# Editing a minibinder against a BlaI/MecI/CopY family regulator

The target is a bacterial transcriptional regulator of the BlaI/MecI/CopY family.

Target sequence: MSTTQMIDKSESQSPMLSRRERQVMDILHRRGVATVAEIITDLPDPPTYSAVRSILRILGEKELIRHKEDGPRYVYFPAEPTEMARDDVLAHVVRTYFAGSPEQAVTALLRMSDTEIDATEIEKLRSTIRRARQSGK

Starting binder: SEEEEEEREIEEVREILLRIFEKNEEKIVNDLVYFALFVEVSGIALGLDSEITRRFLRRIAKAIDDEEELRRILREFVELIQ

In silico complex, binder last:
């Protein structure tokens, strides 16, 4: 049995990632989950949106990250997230829902509900959420 | 007054959210996306500090497959917003 097999296993621990790929992985581990826009915000000397998407595709092909479609956006996260990152994934998915449109979030809630709510009550809920979002809550 | 009107609007929204809970408690407990939406919508609409709702969402995620803990978390959240 050659030592080369043991060394090859050790080399799988070495960076097989470009500098940009490692920077993106560090951001995803730190955040737990992120959109492309959030990754760009954290990158030093950020590349183009298209370049970040290419990096994410490569990391996905290497099985280091996963993604989930959430309306018009993808969210990305490490394939083996830390314990804290797993606890925040649900929160991030829900907040991504709200960041896009409070009306979509209210509609999703009401579609899951067996409660009769008239159009006036629906609009009060939607307008209250829009006002709360404008105040930074 | 404007302050009284805003308080009345918030109270009406609270009633809507409590009605949703009363009619859908078991569905909420059994669907984590629904639960998370209920917590986040309620928190924003009723002016809860976002760190409070984030902590509830973390507890929900950790309690996956623990229906009794999920029910306890939901009832604690509802008690908070009443």
């Amino acid at each position: 049995m050659s030592t080369t097999q043991m060394i090859d296993k050790s080399e799988s621990q070495s960076p097989m990632l470009s500098r940009r790929e490692r920077q993106v992985m560090d951001i995803l581990h730190r955040r737990g989950v992120a959109t492309v826009a959030e990754i760009i915000t954290d990158l030093p000397d950020p590349p183009t949106y298209s370049a970040v998407r290419s990096i994410l595709r490569i990391l996905g092909e290497k099985e280091l990250i996963r993604h989930k479609e959430d309306g018009p956006r993808y969210v990305y996260f490490p394939a083996e997230p830390t314990e804290m990152a797993r606890d925040d994934v649900l929160a991030h998915v829900v907040r991504t829902y709200f960041a896009g449109s409070p009306e979509q979030a209210v509609t999703a809630l009401l579609r899951m509900s067996d409660t009769e709510i008239d159009a006036t009550e629906i609009e009060k809920l939607r307008s209250t959420i829009r006002r709360a979002r404008q105040s930074g809550k | 007054s404007e302050e009284e009107e805003e308080e009345r609007e918030i109270e009406e929204v609270r009633e809507i959210l409590l009605r949703i809970f009363e009619k859908n408690e078991e569905k909420i407990v059994n669907d984590l996306v629904y639960f998370a939406l209920f917590v986040e919508v309620s928190g924003i609409a009723l002016g809860l500090d976002s760190e409070i709702t984030r902590r509830f969402l973390r507890r929900i995620a950790k309690a996956i497959d623990d229906e009794e803990e999920l029910r306890r978390i939901l009832r604690e959240f509802v008690e908070l917003i009443q």

Nothing here has been measured: all structures and effects on binding are a model's predictions.

## Trial 1

The starting binder is the reference, the best design so far. Its Ser50, in helix 3, has no steady contact with the target. What does S50E do?

Prediction: The modelled interface is about as good as before, so the reference stays. Glu50 finds no partner either, which probably explains the tolerance.

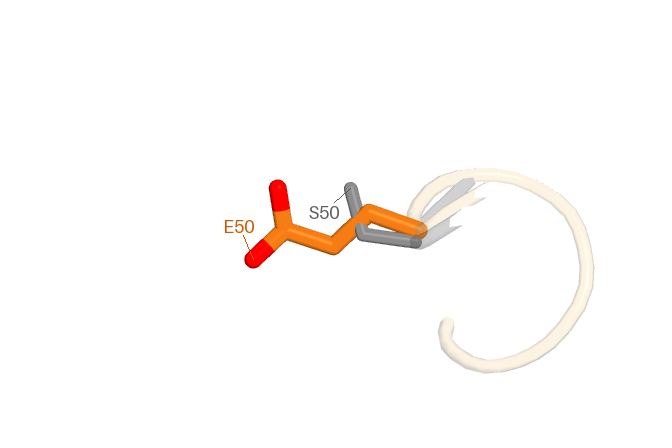
S50E, with no target residue near enough to draw; close-ups show old side chains gray, new ones orange and target residues blue. Here and below, any dashes link polar atoms that lie close in one sampled model; some don't hold up in repeat predictions, and the text doesn't count them.

## Trial 2

Binder Ile20 rests on the target's Thr115 and Ile117, Lys27 pairs with its Asp114, and Tyr34 touches its Leu109, Met112 and Ser113. How does I20L + K27Q + Y34W fare?

Prediction: It is less likely to bind, by the model, and has no reliable placement. Lost charge or altered shape could be responsible.

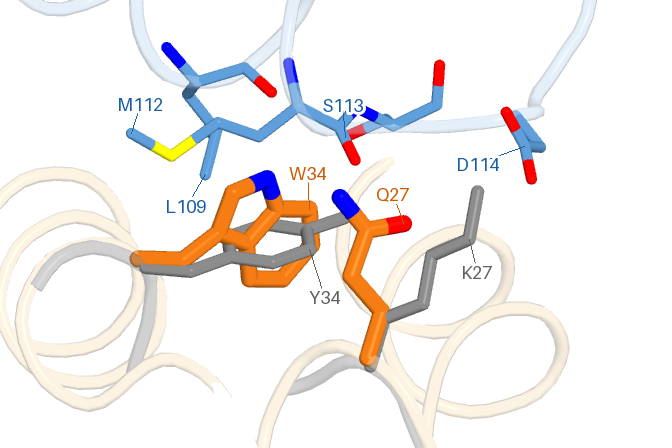
Y34W and K27Q beside target Leu109, Met112, Ser113 and Asp114.

## Trial 3

Binder Arg19 touches the target's Thr115, hydrogen-bonds to its Glu116 backbone and salt-bridges its Glu121. Glu40 meets target Val94 and Phe98; Thr53 has no steady partner. What follows from R19I + E40T + T53W?

Prediction: The set is expected to hurt, leaving the binding position uncertain. Isoleucine cannot supply arginine's polar bonds, though the other edits may contribute.

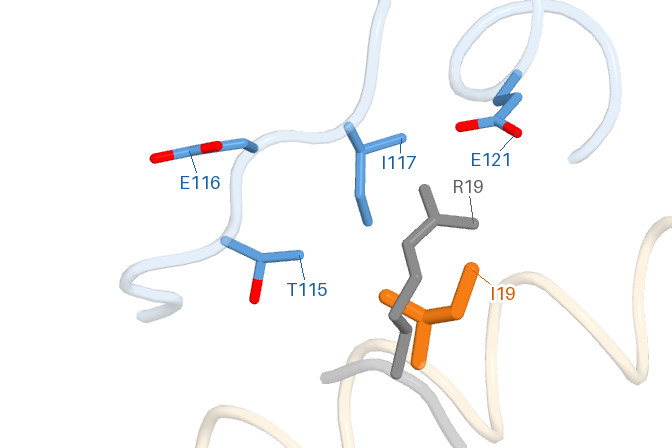
R19I beside target Thr115, Glu116, Ile117 and Glu121.

## Trial 4

Binder Ile60 grazes the target's Leu90, and Ala61 its Arg86 and Asp87. What if both change along with Arg19, the partner of target Glu121, in R19F + I60L + A61L?

Prediction: The modelled interface deteriorates sharply, and no dependable arrangement emerges. Removing Arg19's charge is again a suspect, but is not tested alone.

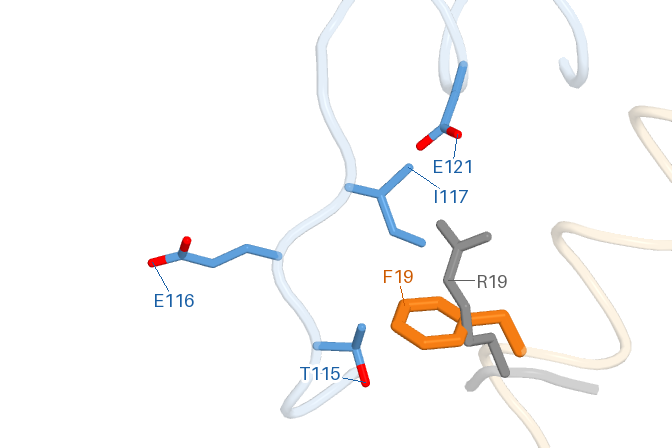
R19F beside target Thr115, Glu116, Ile117 and Glu121.

## Trial 5

Binder Ile16, in helix 1, lies against the target's Ile117 and Glu121. What is the effect of I16G?

Prediction: The binder is far less likely to bind, by the model, which cannot place it confidently. Glycine probably both empties a packing site and loosens the helix.

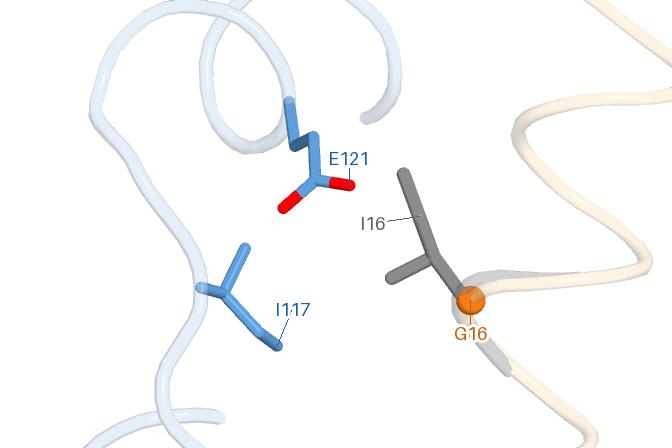
I16G beside target Ile117 and Glu121.

## Trial 6

Binder Glu9 forms a salt bridge with the target's Arg131. How does E9Y compare?

Prediction: This edit is expected to hurt. Tyr9 touches target Lys124 and Arg131 and hydrogen-bonds to Ser127, while binder Val13 loses target Thr128. The new contacts apparently fail to repay the lost charge pair.

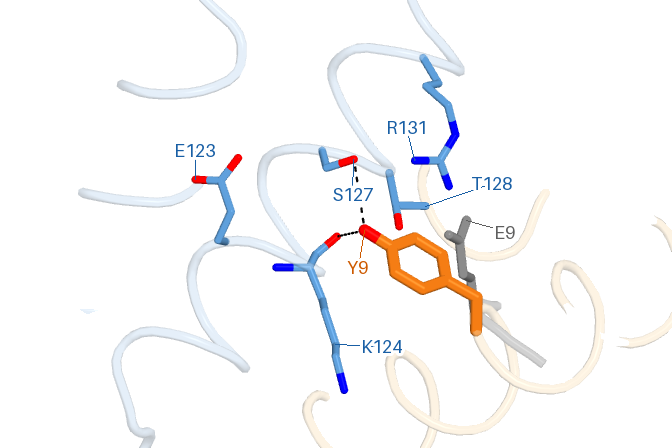
E9Y beside target Glu123, Lys124, Ser127, Thr128 and Arg131.

## Trial 7

Binder Glu12 salt-bridges the target's Lys124, Val33 brushes its Met112, and Ala36 sits on its Leu90. What comes of E12Q + V33I + A36I?

Prediction: The modelled interface deteriorates. Gln12 still touches and hydrogen-bonds to target Lys124, and Ile33 settles against Met112, but Ile36 has no steady contact. The lost salt bridge or Leu90 contact may be the cost.

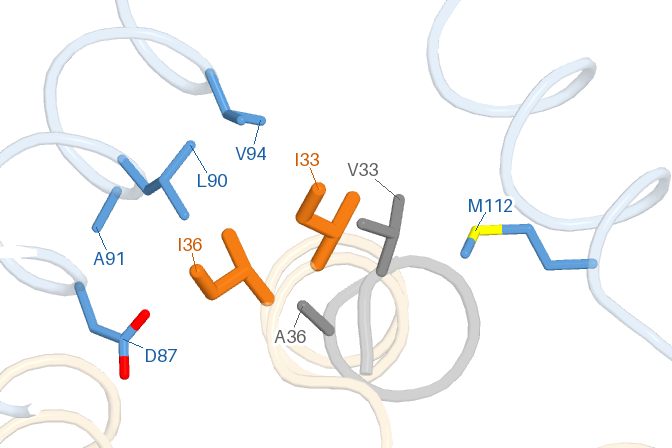
V33I and A36I beside target Asp87, Leu90, Ala91, Val94 and Met112.

## Trial 8

What happens when binder Ala36, the neighbour of target Leu90, changes alone in A36S?

Prediction: Binding is about equally likely, by the model, and the reference stands. Ser36 meets target Val94 instead; binder Leu37 gains target Phe98, and binder Thr53 hydrogen-bonds to target Arg95. A small side chain seems sufficient here.

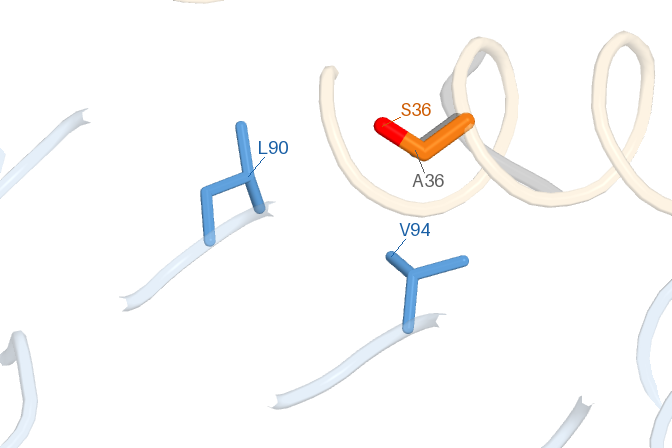
A36S beside target Leu90 and Val94.

## Trial 9

Binder Ile20 nestles against the target's Thr115 and Ile117. What does I20H do?

Prediction: It is expected to hurt badly, and the complex has no trustworthy geometry. A flat, polar ring probably suits this site poorly compared with a branched hydrocarbon.

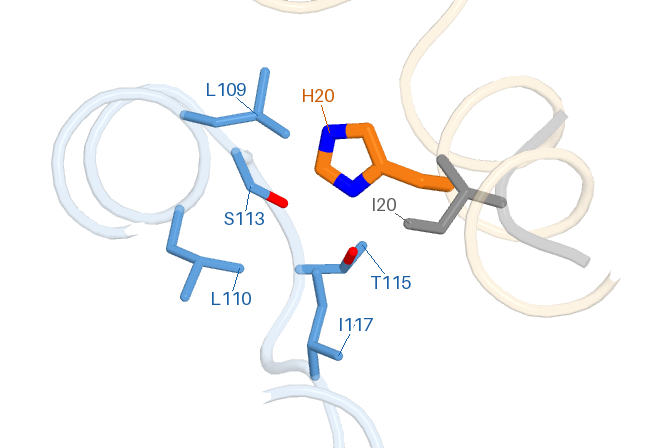
I20H beside target Leu109, Leu110, Ser113, Thr115 and Ile117.

## Trial 10

Binder Leu17 only just reaches the target's Leu125. How does L17W fare?

Prediction: Binding becomes much less likely, by the model, with no settled placement. A light contact need not mean spare room: tryptophan may crowd the interface or the binder's own core.

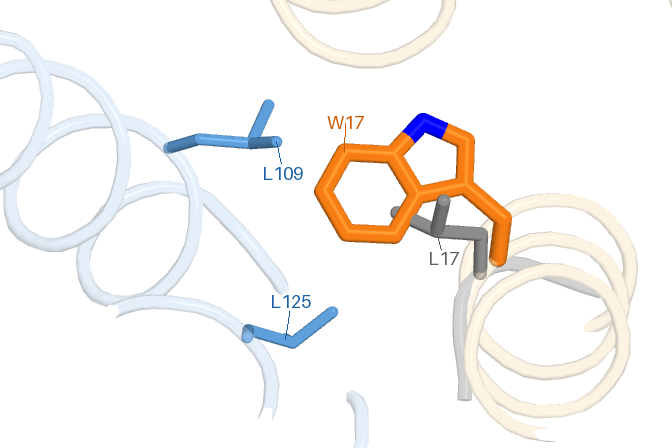
L17W beside target Leu109 and Leu125.

## Trial 11

Binder Tyr34, in helix 2, covers the target's Leu109, Met112 and Ser113, hydrogen-bonding to the last. What about Y34V?

Prediction: The modelled interface deteriorates severely, leaving the binder's position in doubt. Valine is probably too short to span this patch, and its branching is less favorable in a helix.

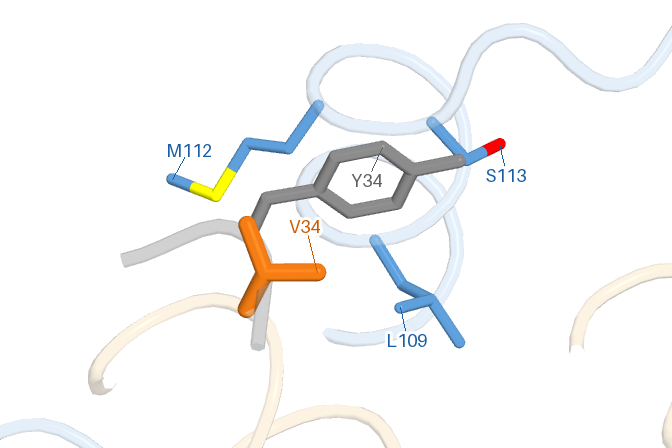
Y34V beside target Leu109, Met112 and Ser113.

## Trial 12

Binder Leu17 skims the target's Leu125, Glu40 touches its Val94 and Phe98, and Ala45 meets its Ile129. What results from L17F + E40W + A45W?

Prediction: These edits are expected to hurt greatly, and no convincing complex forms. Three aromatic rings may be too much bulk, though none can be singled out.

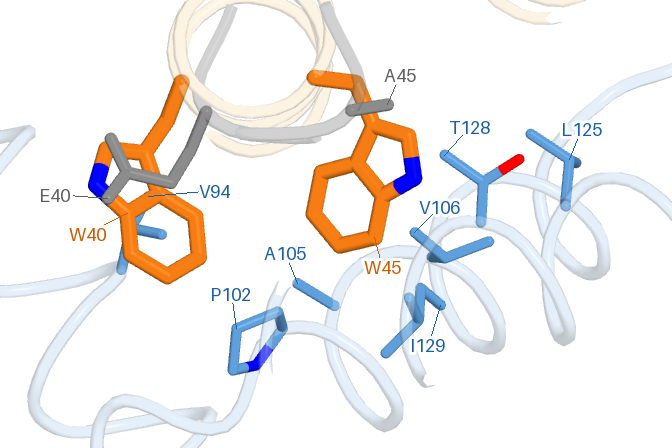
A45W and E40W near target Val94, Pro102, Ala105, Val106, Leu125, Thr128 and Ile129.

## Trial 13

Binder Ile16 contacts the target's Ile117 and Glu121, Phe38 contacts its Leu109, and Lys62 has no steady partner. How does I16V + F38M + K62I compare?

Prediction: The variant is less likely to bind, by the model. Val16 and Met38 keep those partners and Ile62 finds none, but binder Tyr34 loses target Leu109. Smaller side chains may loosen the packing.

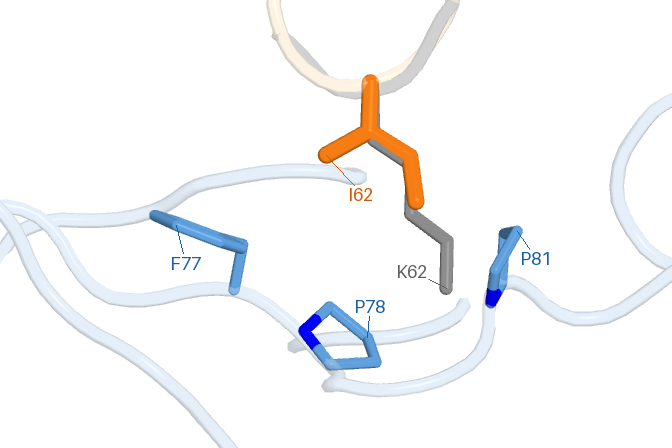
K62I near target Phe77, Pro78 and Pro81.

## Trial 14

Binder Ile20, against target Thr115 and Ile117, is one carbon larger than valine. What does I20V do?

Prediction: The modelled interface deteriorates. Val20 merely brushes target Ser113, Thr115 and Ile117. Binder Lys23 gains target Thr115, but binder Val13 loses target Lys124. The site appears to need isoleucine's reach.

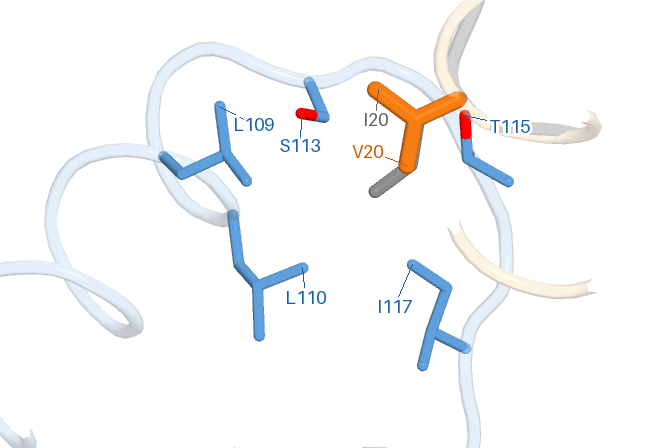
I20V beside target Leu109, Leu110, Ser113, Thr115 and Ile117.

## Trial 15

Binder Ile20 meets the target's Thr115 and Ile117, Tyr34 its Leu109, Met112 and Ser113, and Ala36 its Leu90. What follows from I20L + Y34L + A36Y?

Prediction: The combination is expected to hurt. Leu20 shifts to target Leu109 and Ser113, Leu34 keeps only Met112, and Tyr36 covers Leu90, Ala91 and Val94. Binder Phe38 and Glu40 lose target Leu109 and Val94, respectively, suggesting that the new shapes disturb neighbouring packing.

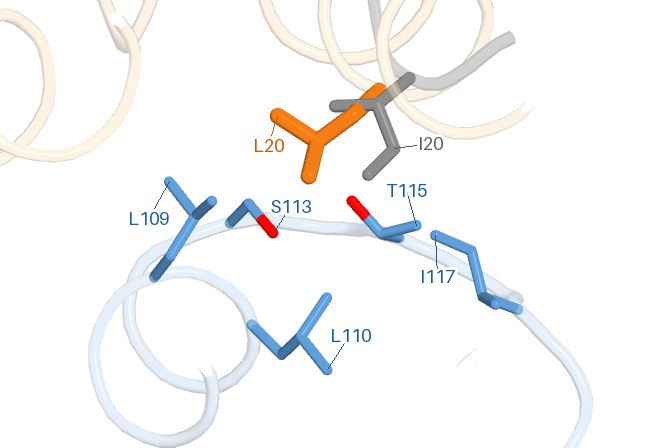
I20L beside target Leu109, Leu110, Ser113, Thr115 and Ile117.

## Trial 16

Binder Asn24 touches the target's Ser113 and hydrogen-bonds to its Thr115 and Asp114 backbone. Tyr34 spans target Leu109, Met112 and Ser113, while Ile64, in a loop, has no steady partner. What comes of N24D + Y34M + I64E?

Prediction: The modelled interface improves, and this becomes the reference. Asp24 keeps those hydrogen bonds and adds one to target Ser113, despite Asp114's nearby negative charge. Met34 retains tyrosine's three partners without its hydrogen bond; Glu64 makes no steady contact. Binder Lys23 gains target Asp114 and Thr115, while binder Arg19 loses Thr115. A firmer hold on this target loop may explain the gain, but no edit is isolated.

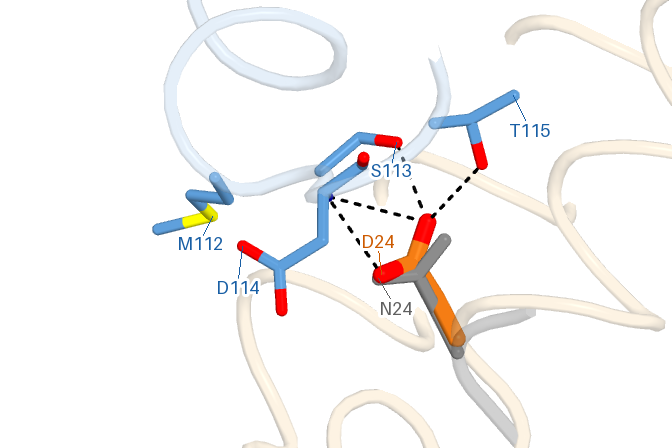
N24D beside target Met112, Ser113, Asp114 and Thr115.

## Trial 17

In the new reference, binder Glu40 only grazes the target's Val94. What does E40I do?

Prediction: The design is far more likely to bind, by the model, and becomes the reference. Ile40 lies against target Tyr97 and Phe98. Binder Leu32, Val33 and Thr53 gain target Arg86, Val93 and Phe98, respectively. Replacing a charge with a moderately sized hydrophobic group probably lets helix 2 settle onto this nonpolar patch.

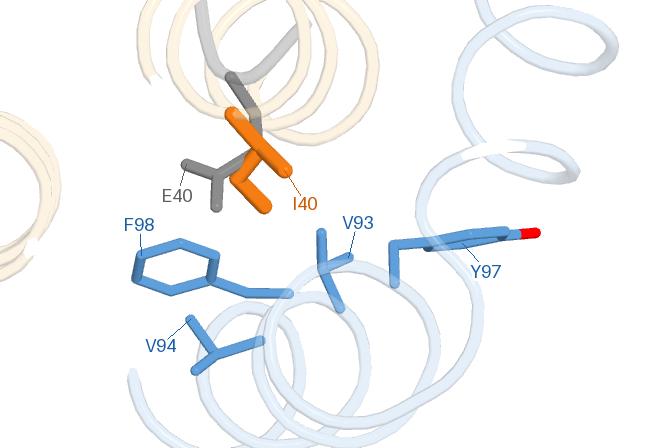
E40I beside target Val93, Val94, Tyr97 and Phe98.

## Trial 18

Binder Asp31 skims the target's Met112, Ala45 rests on its Ile129, and Leu57 brushes its Leu90 and Val94. How does D31E + A45L + L57F fare?

Prediction: It is expected to hurt. Glu31 remains marginal, Leu45 reaches target Leu125, Thr128 and Ile129, and Phe57 presses on Leu90 and Val94. Binder Ile60 gains a backbone hydrogen bond with target Arg86, but binder Thr53 and Arg54 both lose target Phe98. Added bulk may push helix 3 off that ring.

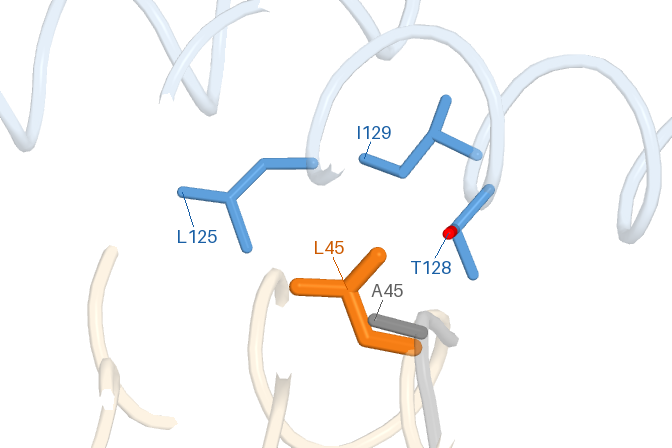
A45L beside target Leu125, Thr128 and Ile129.

## Trial 19

Binder Ile44 touches the target's Phe98, Pro102, Ile129 and Arg133. Thr53 also rests on that Phe98, and Ser50 grazes it. What results from I44L + S50K + T53A?

Prediction: The modelled interface deteriorates. Leu44 keeps only target Phe98 and Ile129, Lys50 just brushes Phe98 and Lys137, and Ala53 loses steady contact. Although binder Ile40 gains target Val93, thinner packing around Phe98 may outweigh it.

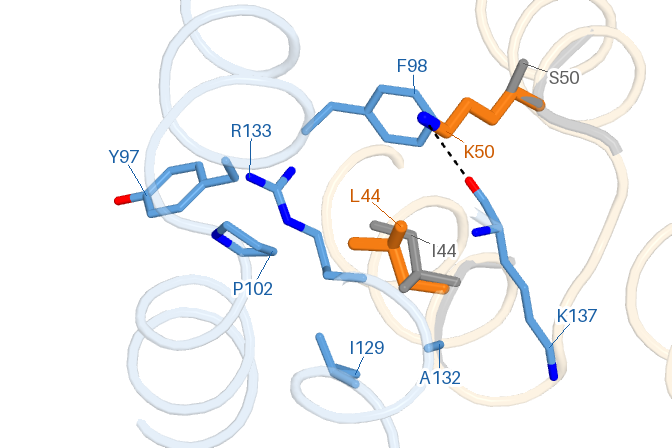
I44L and S50K near target Tyr97, Phe98, Pro102, Ile129, Ala132, Arg133 and Lys137.

## What this target wants

The best design comes from trial 17 and carries N24D + Y34M + E40I + I64E. Its modelled interface is confident, and it is predicted to be far more likely to bind than the starting binder.

Final binder: SEEEEEEREIEEVREILLRIFEKDEEKIVNDLVMFALFVIVSGIALGLDSEITRRFLRRIAKAEDDEEELRRILREFVELIQ

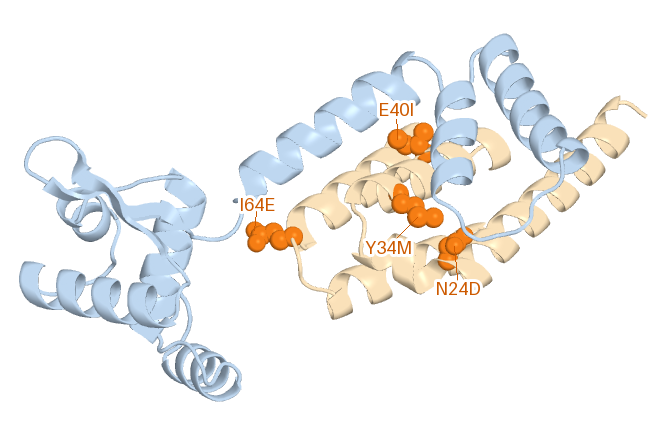
The final complex, with the target pale blue, the binder pale orange and the changed side chains as orange spheres.

The predictions favor a hydrophobic face on binder helix 2. The clearest gain is Ile40 against target Tyr97 and Phe98, with binder Leu37, Val41 and Ile44 packing alongside. Position 34 seems to need enough reach to cover target Leu109, Met112 and Ser113, as methionine and tyrosine do. On helix 1, the predictions favor keeping Ile16 and Ile20 against target Ile117.

Around this core, they favor complementary charges: binder Glu9, Glu12, Arg19 and Lys27 opposite target Arg131, Lys124, Glu121 and Asp114, respectively, although only Glu9 is tested alone. Binder Asp24 supplies hydrogen bonds to the target loop from Ser113 to Thr115.

The predictions disfavor glycine at binder position 16, tryptophan at 17, histidine or valine at 20, and valine at 34. With less certainty, they disfavor bulk at 36 and 45 and edits that loosen contact with target Phe98. Added contacts alone are no guide, since several variants make new ones and are still predicted to fare worse.